Editing a nanobody against an SCP2 domain-containing protein

The starting design is a 122-residue nanobody with no confidently predicted position on its target, an SCP2 domain-containing protein from Actinomycetota. Every structure and outcome here is computed, with nothing measured in a lab.

Target sequence: MNDTRTIQFRVVMAKNDERVDGPDDADTVATIAKADAAMDPTVAFMRGKLKITGPTGPLFDALSSGRAAEVIARLLAG

Starting nanobody: EVQLQASGGGFVQPGGSLRLSCAASGATTDLVILGWFRQAPGKEREFVSAILVYRSGKHYYADSVKGRFTISRDNSKNTVYLQMNSLRAEDTATYYCAWIRLGADGTLYYYWGQGTQVTVSS

Predicted starting complex, target first:
Amino acid sequence: MNDTRTIQFRVVMAKNDERVDGPDDADTVATIAKADAAMDPTVAFMRGKLKITGPTGPLFDALSSGRAAEVIARLLAG
Amino acid sequence: EVQLQASGGGFVQPGGSLRLSCAASGATTDLVILGWFRQAPGKEREFVSAILVYRSGKHYYADSVKGRFTISRDNSKNTVYLQMNSLRAEDTATYYCAWIRLGADGTLYYYWGQGTQVTVSS
């Protein structure tokens, strides 16, 4: 919406078991462990539980719009 | 370098109110998140409230403080506030503010202020 860059989300369910949403060539990748994934993702980010690589603009767009929470919840549920 | 100063703590009776403030000095551009955390003795630091100032300005609250605490911001003074009403004994803790700033290269900088003590007792 406010940034044309792309983001991929990952929820690490177990060793060698990640659930993924978004393109594999995304500019930004945000990763959270299953144990933390029920937490509000803005809170998780502030606690260092939502890890990020690449530019942070796409993450903050997704946090502010509610898309990050929606995507992470969907990945957690399967 | 950003320096954070939290203030406004004190002693208050149950049902009372306090207003905490956190002022930043130094570089303040590209600020994305302002937040409050608290820590009681022997417990882990827990989330209280935050403003996602990037774009939307959404406010977030822990369930335990919803309806009692209000976070706000004064852009002209680079200051964030936490208005705490209807205080309870379980709100007793050292309160810390946190700022997250985005650098030009995408690097995140996390800043924690010194804590301010809030004590609620009859």

Residues are numbered sequentially along each chain, not by an antibody scheme. Each mutant is made from, and compared with, the best design so far, called the reference.

What is the effect of R55->L on affinity for the target? Predicted affinity decreases. The edit replaces a positive charge in the binder's CDR2 loop with a hydrophobic side chain. Neither version has a reliable pose, so contacts cannot explain the loss, and the starting design remains the reference.

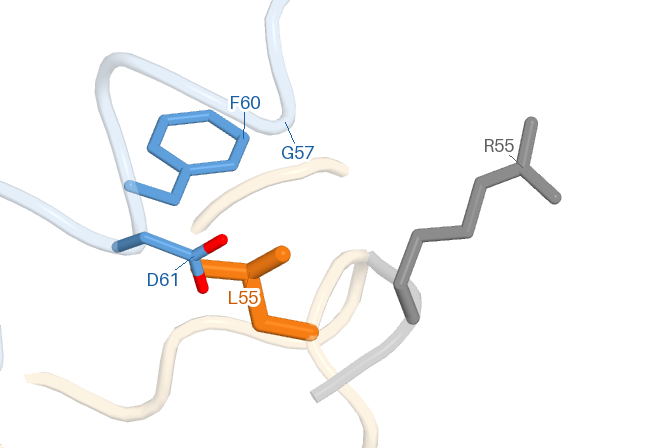
R55->L near target G57, F60 and D61, with the old binder laid onto the new pose, the old side chain in gray, the new in orange and target residues in blue. Dashes in these pictures mark polar contacts in a single prediction; the text goes by what most predictions agree on, which may be fewer bonds.

Is the G35->F mutant better, worse or the same as the reference? Worse, by prediction. A large ring replaces glycine in the binder's CDR1. It may crowd its neighbors, but without a dependable pose that is only a guess.

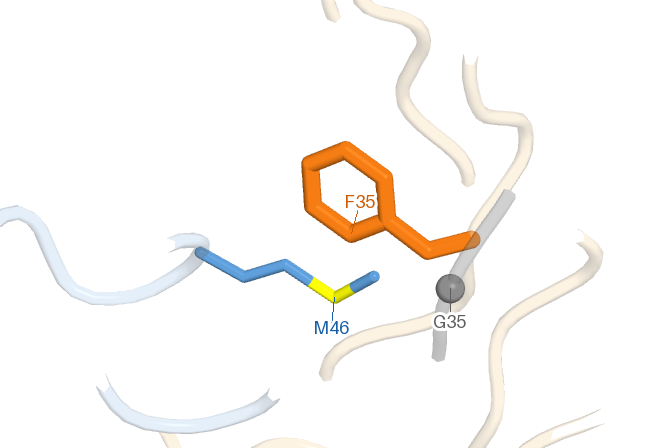
G35->F with target M46.

Does L102->Q raise binding? It doesn't; predicted binding is flat. This CDR3 position in the binder goes from hydrophobic to polar, the placement stays uncertain, and the edit is not kept.

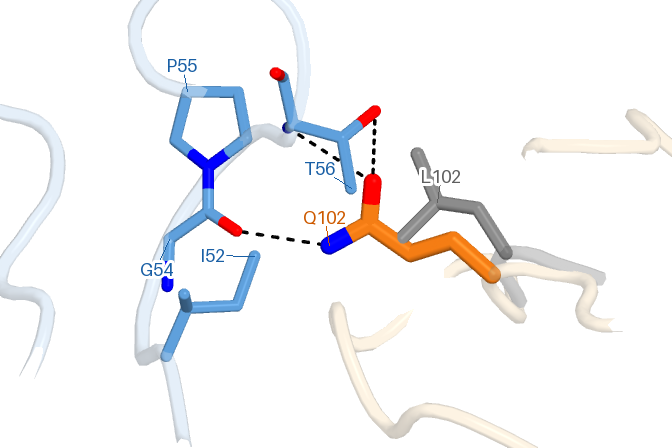
L102->Q with target I52, G54, P55 and T56, the old binder laid onto the new pose.

Does I33->V/L108->S/Y110->G reduce binding? No, predicted binding holds. The binder's side chains shrink at one CDR1 position and two in CDR3, and still no clear pose emerges. The edits could each be neutral or could cancel out. The reference is unchanged.

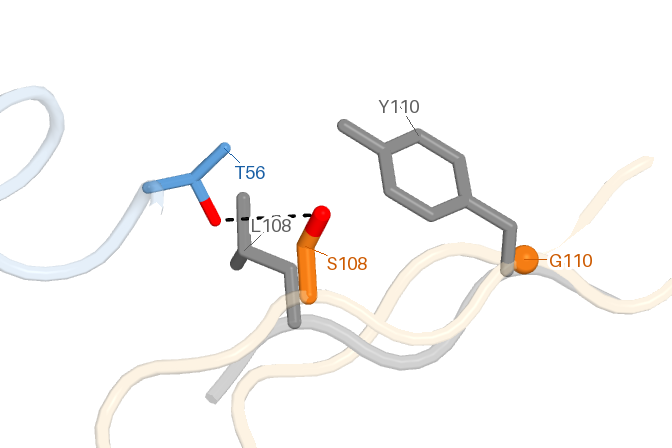
L108->S/Y110->G with target T56, the old binder laid onto the new pose.

Is the G35->K/L52->F/Y110->A mutant a stronger binder? No, it is predicted to be weaker. The binder gains a charge in CDR1 and a ring in CDR2, and loses a ring in CDR3. There are no trustworthy contacts to compare, and no single edit can be blamed.

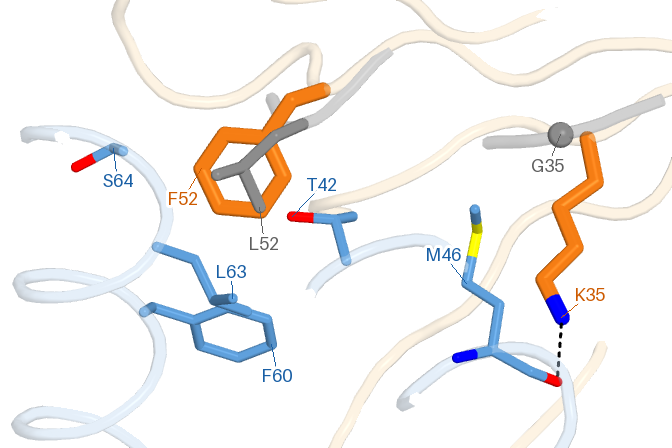
G35->K/L52->F with target T42, M46, F60, L63 and S64.

Suppose someone swaps in I33->V/G35->V/Y110->L. Would that be an upgrade? No, a predicted downgrade, again with no settled pose. Mutants with phenylalanine, lysine or valine in place of binder G35 all fare worse. That suggests little room for a side chain there, although only phenylalanine is tested alone.

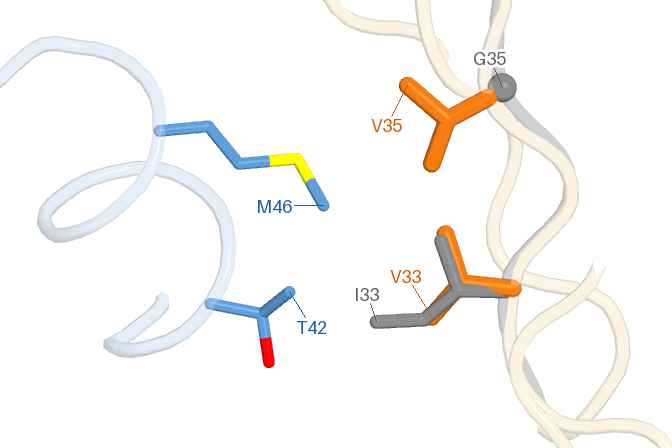
I33->V/G35->V with target T42 and M46, the old binder laid onto the new pose.

How does R55->H affect affinity? Computed affinity decreases. Histidine is shorter than arginine and mostly uncharged. Since leucine also does worse at this binder position, arginine's reach or charge may matter, though the poses are too uncertain to show how.

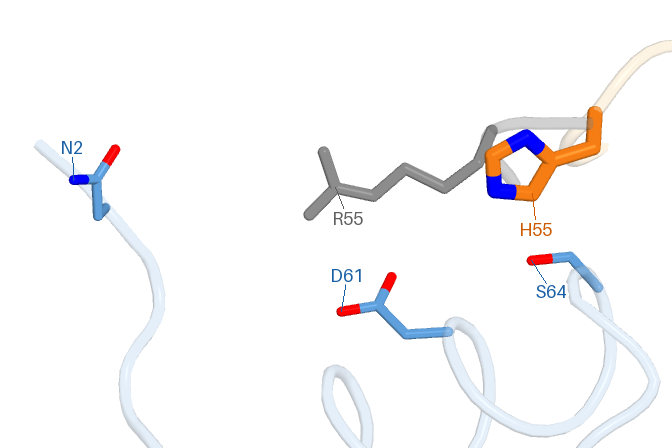
R55->H with target N2, D61 and S64.

Is the L108->S mutant better, worse or the same for binding? Better, by prediction. With leucine at this CDR3 position the binder has no clear placement. With serine it docks confidently, and S108 forms a hydrogen bond to target T56. A small hydroxyl-bearing side chain plausibly suits that polar partner better than a bulky hydrocarbon does. The same edit brings no gain alongside I33->V/Y110->G, which suggests that one or both of those edits offset it. L108->S is carried forward in the new reference.

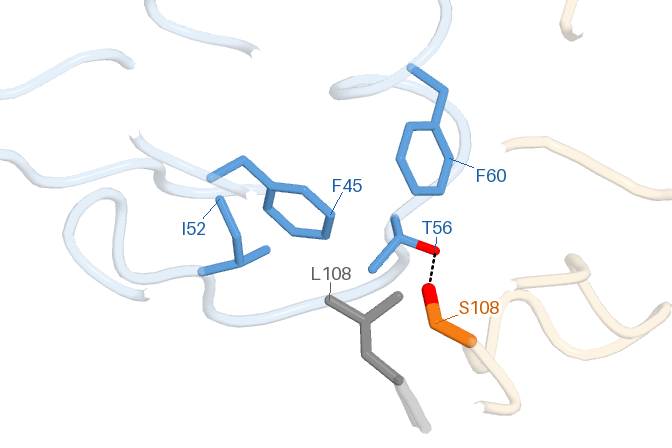
L108->S with target F45, I52, T56 and F60.

Does L102->I raise binding? It doesn't; it lowers predicted binding. Binder L102 only grazes target T56, G57 and F60, yet with isoleucine the pose becomes uncertain. Branching next to the backbone may fit this loop poorly, but such light contacts do not explain the loss. The neutral result for glutamine here comes from a design with no clear pose to lose.

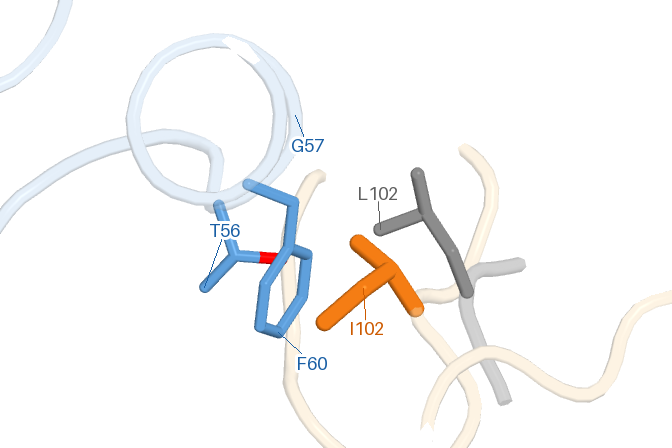
L102->I with target T56, G57 and F60, the mutant laid onto the earlier design's pose.

Does S56->T reduce binding? Yes, the prediction says it does. Serine and threonine at this binder CDR2 position both rest against target S64, so the contacts leave the cost of the added methyl group unexplained.

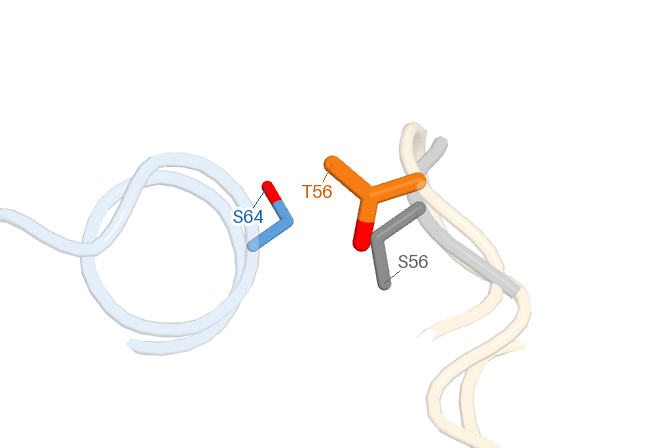
S56->T with target S64.

Is the I33->W mutant a stronger binder? No, it is predicted to be far weaker. Binder I33, in CDR1, sits against the hydrophobic F45 and M46 on a target helix, and with tryptophan the binder loses its defined pose. The likely reading is that this spot fits a medium-sized hydrophobic side chain and cannot take a double ring.

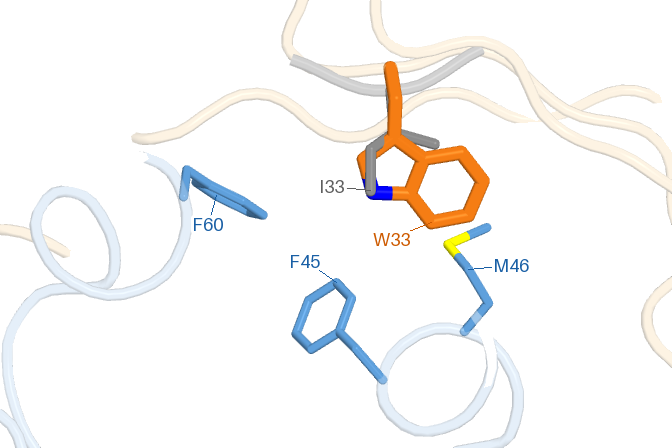
I33->W with target F45, M46 and F60, the mutant laid onto the earlier design's pose.

Suppose someone swaps in G106->D. Would that be an upgrade? Yes, a predicted upgrade. Binder G106, in CDR3, uses its backbone to hydrogen-bond with target T56. Aspartate keeps those bonds, lies against target R5, P55 and G57, and forms a salt bridge with R5. It also comes near the like charge of target D3, but the new attractions appear to outweigh that.

Elsewhere, binder Y54 gains a backbone hydrogen bond to target S64 and binder L102 settles against target F60, while binder L52 loses its contact with target S64. G106->D joins L108->S in the reference.

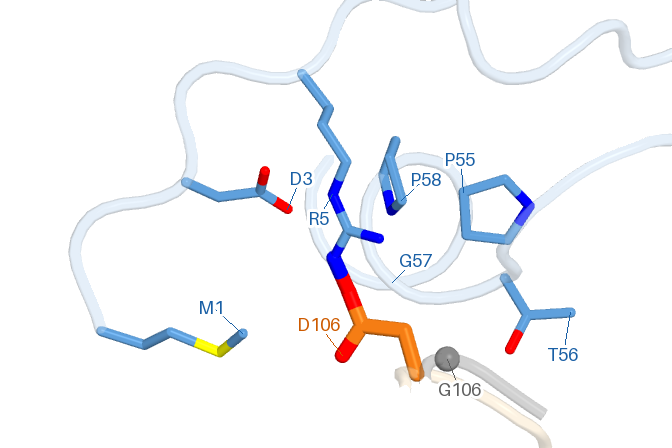
G106->D with target residues including D3, R5, P55, T56 and G57.

What does I33->T/R55->Y/S56->N do to affinity? Predicted affinity decreases sharply. In the reference, binder I33 touches target F45 and M46, binder R55 forms a salt bridge with target D61, and binder S56 meets target S64. The mutant cannot be placed reliably. Putting a polar group on a hydrophobic patch and removing a charge pair are both plausible costs, but the three edits cannot be separated.

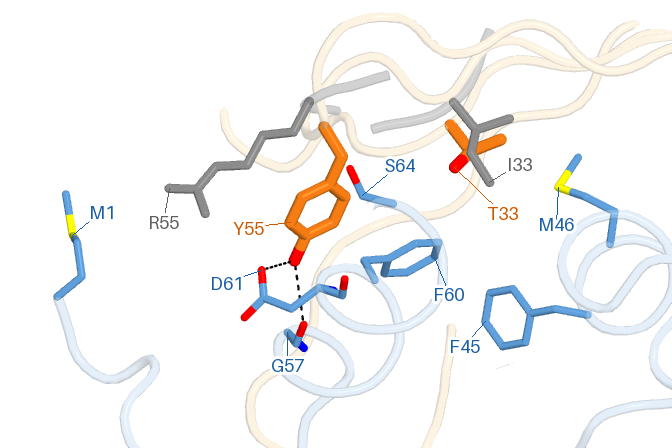
I33->T/R55->Y with target residues including F45, M46, F60, D61 and S64.

Is the L52->I mutant better, worse or the same as the reference? Far worse, by prediction. Binder L52, in CDR2, leans on target L63, and with isoleucine the pose is no longer dependable. The two side chains have the same size and similar hydrophobicity, so shape probably matters, either against the target or within the binder's own loop.

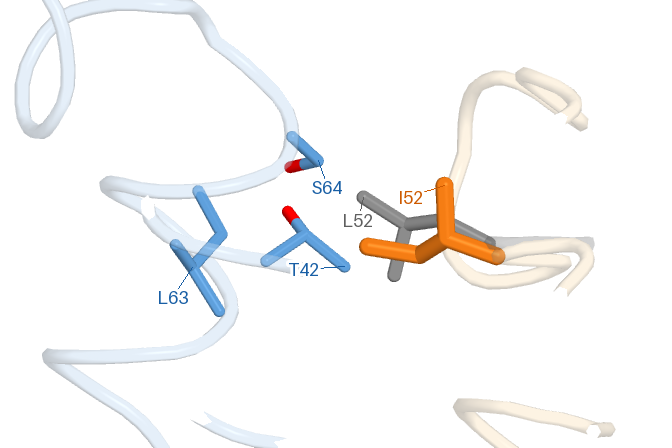
L52->I with target T42, L63 and S64.

Does Y54->N raise binding? It doesn't; it lowers predicted binding a great deal. Binder Y54, also in CDR2, lies against target F60 and D61, hydrogen-bonds to D61 and has a backbone hydrogen bond to target S64. With asparagine, no clear pose remains. Asparagine can form hydrogen bonds too, but it probably lacks the reach and ring surface that this mixed hydrophobic and polar site calls for.

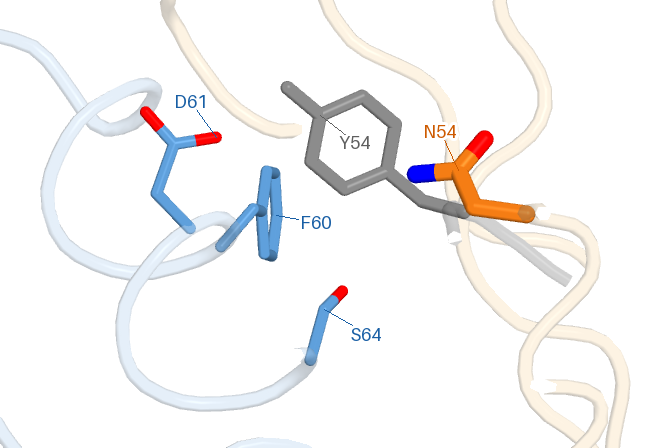
Y54->N with target F60, D61 and S64.

Does S56->V/R101->K/T107->Y reduce binding? No, it increases predicted binding. In the binder's CDR3, T107 only brushes target T56, whereas Y107 lies against G54 and P55 in a target loop. Binder V56 meets target S64 as serine does, and neither arginine nor lysine at binder position 101 holds a steady target contact.

Nearby, binder L52 gains contact with target F60 as binder L102 loses it, and binder S108 now presses against target T56. Binder D106 gives up one hydrogen bond to target T56 and gains a backbone-to-backbone bond with target G57. Aromatic rings often sit well against proline and glycine, which makes Y107 an appealing explanation, but no mutant isolates it. All three edits are kept.

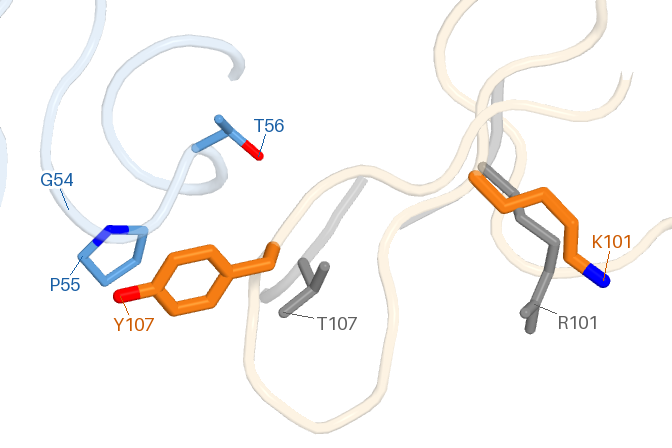
R101->K/T107->Y with target G54, P55 and T56.

The best design overall carries S56->V/R101->K/G106->D/T107->Y/L108->S. It is predicted to bind far better than the starting design, and its modelled interface is confident.

Final nanobody: EVQLQASGGGFVQPGGSLRLSCAASGATTDLVILGWFRQAPGKEREFVSAILVYRVGKHYYADSVKGRFTISRDNSKNTVYLQMNSLRAEDTATYYCAWIKLGADDYSYYYWGQGTQVTVSS

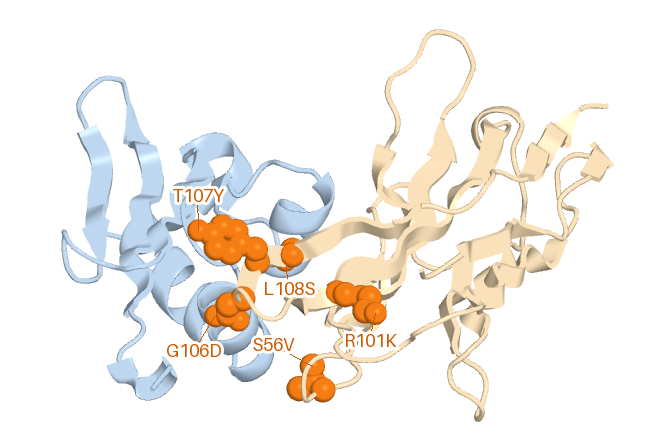
The whole final complex, with the target in pale blue, the binder in pale orange and the side chains that differ from the start as orange spheres.

Against this target, the predictions favor a closely fitted hydrophobic surface over the helical residues V43, F45, M46, F60 and L63. The binder supplies it with V32, I33, L52 and I100 from its loops and F37, F47 and Y60 from its framework, with Y60 also hydrogen-bonding to target T42. Of these binder positions only 33 and 52 are edited, and the results favor keeping isoleucine and leucine there, respectively.

Around that surface, the predictions favor matched polar partners. In CDR2, that means a tyrosine at binder position 54 against target F60 and D61, and an arginine at 55 to pair with D61. In CDR3, it means an aspartate at 106 to pair with target R5 and a serine at 108 to hydrogen-bond with target T56, while the loop's backbone bonds to target T56 and G57. A tyrosine at binder position 107 over target G54 and P55, and a valine at 56 against target S64, are supported only as part of a combined mutant.

The predictions argue against a bulky ring at binder position 33, a short polar residue at 54, loss of the arginine at 55 and, less certainly, any replacement for the glycine at 35. They also warn against assuming that a conservative edit is safe, since L52->I, L102->I and S56->T each lower predicted binding.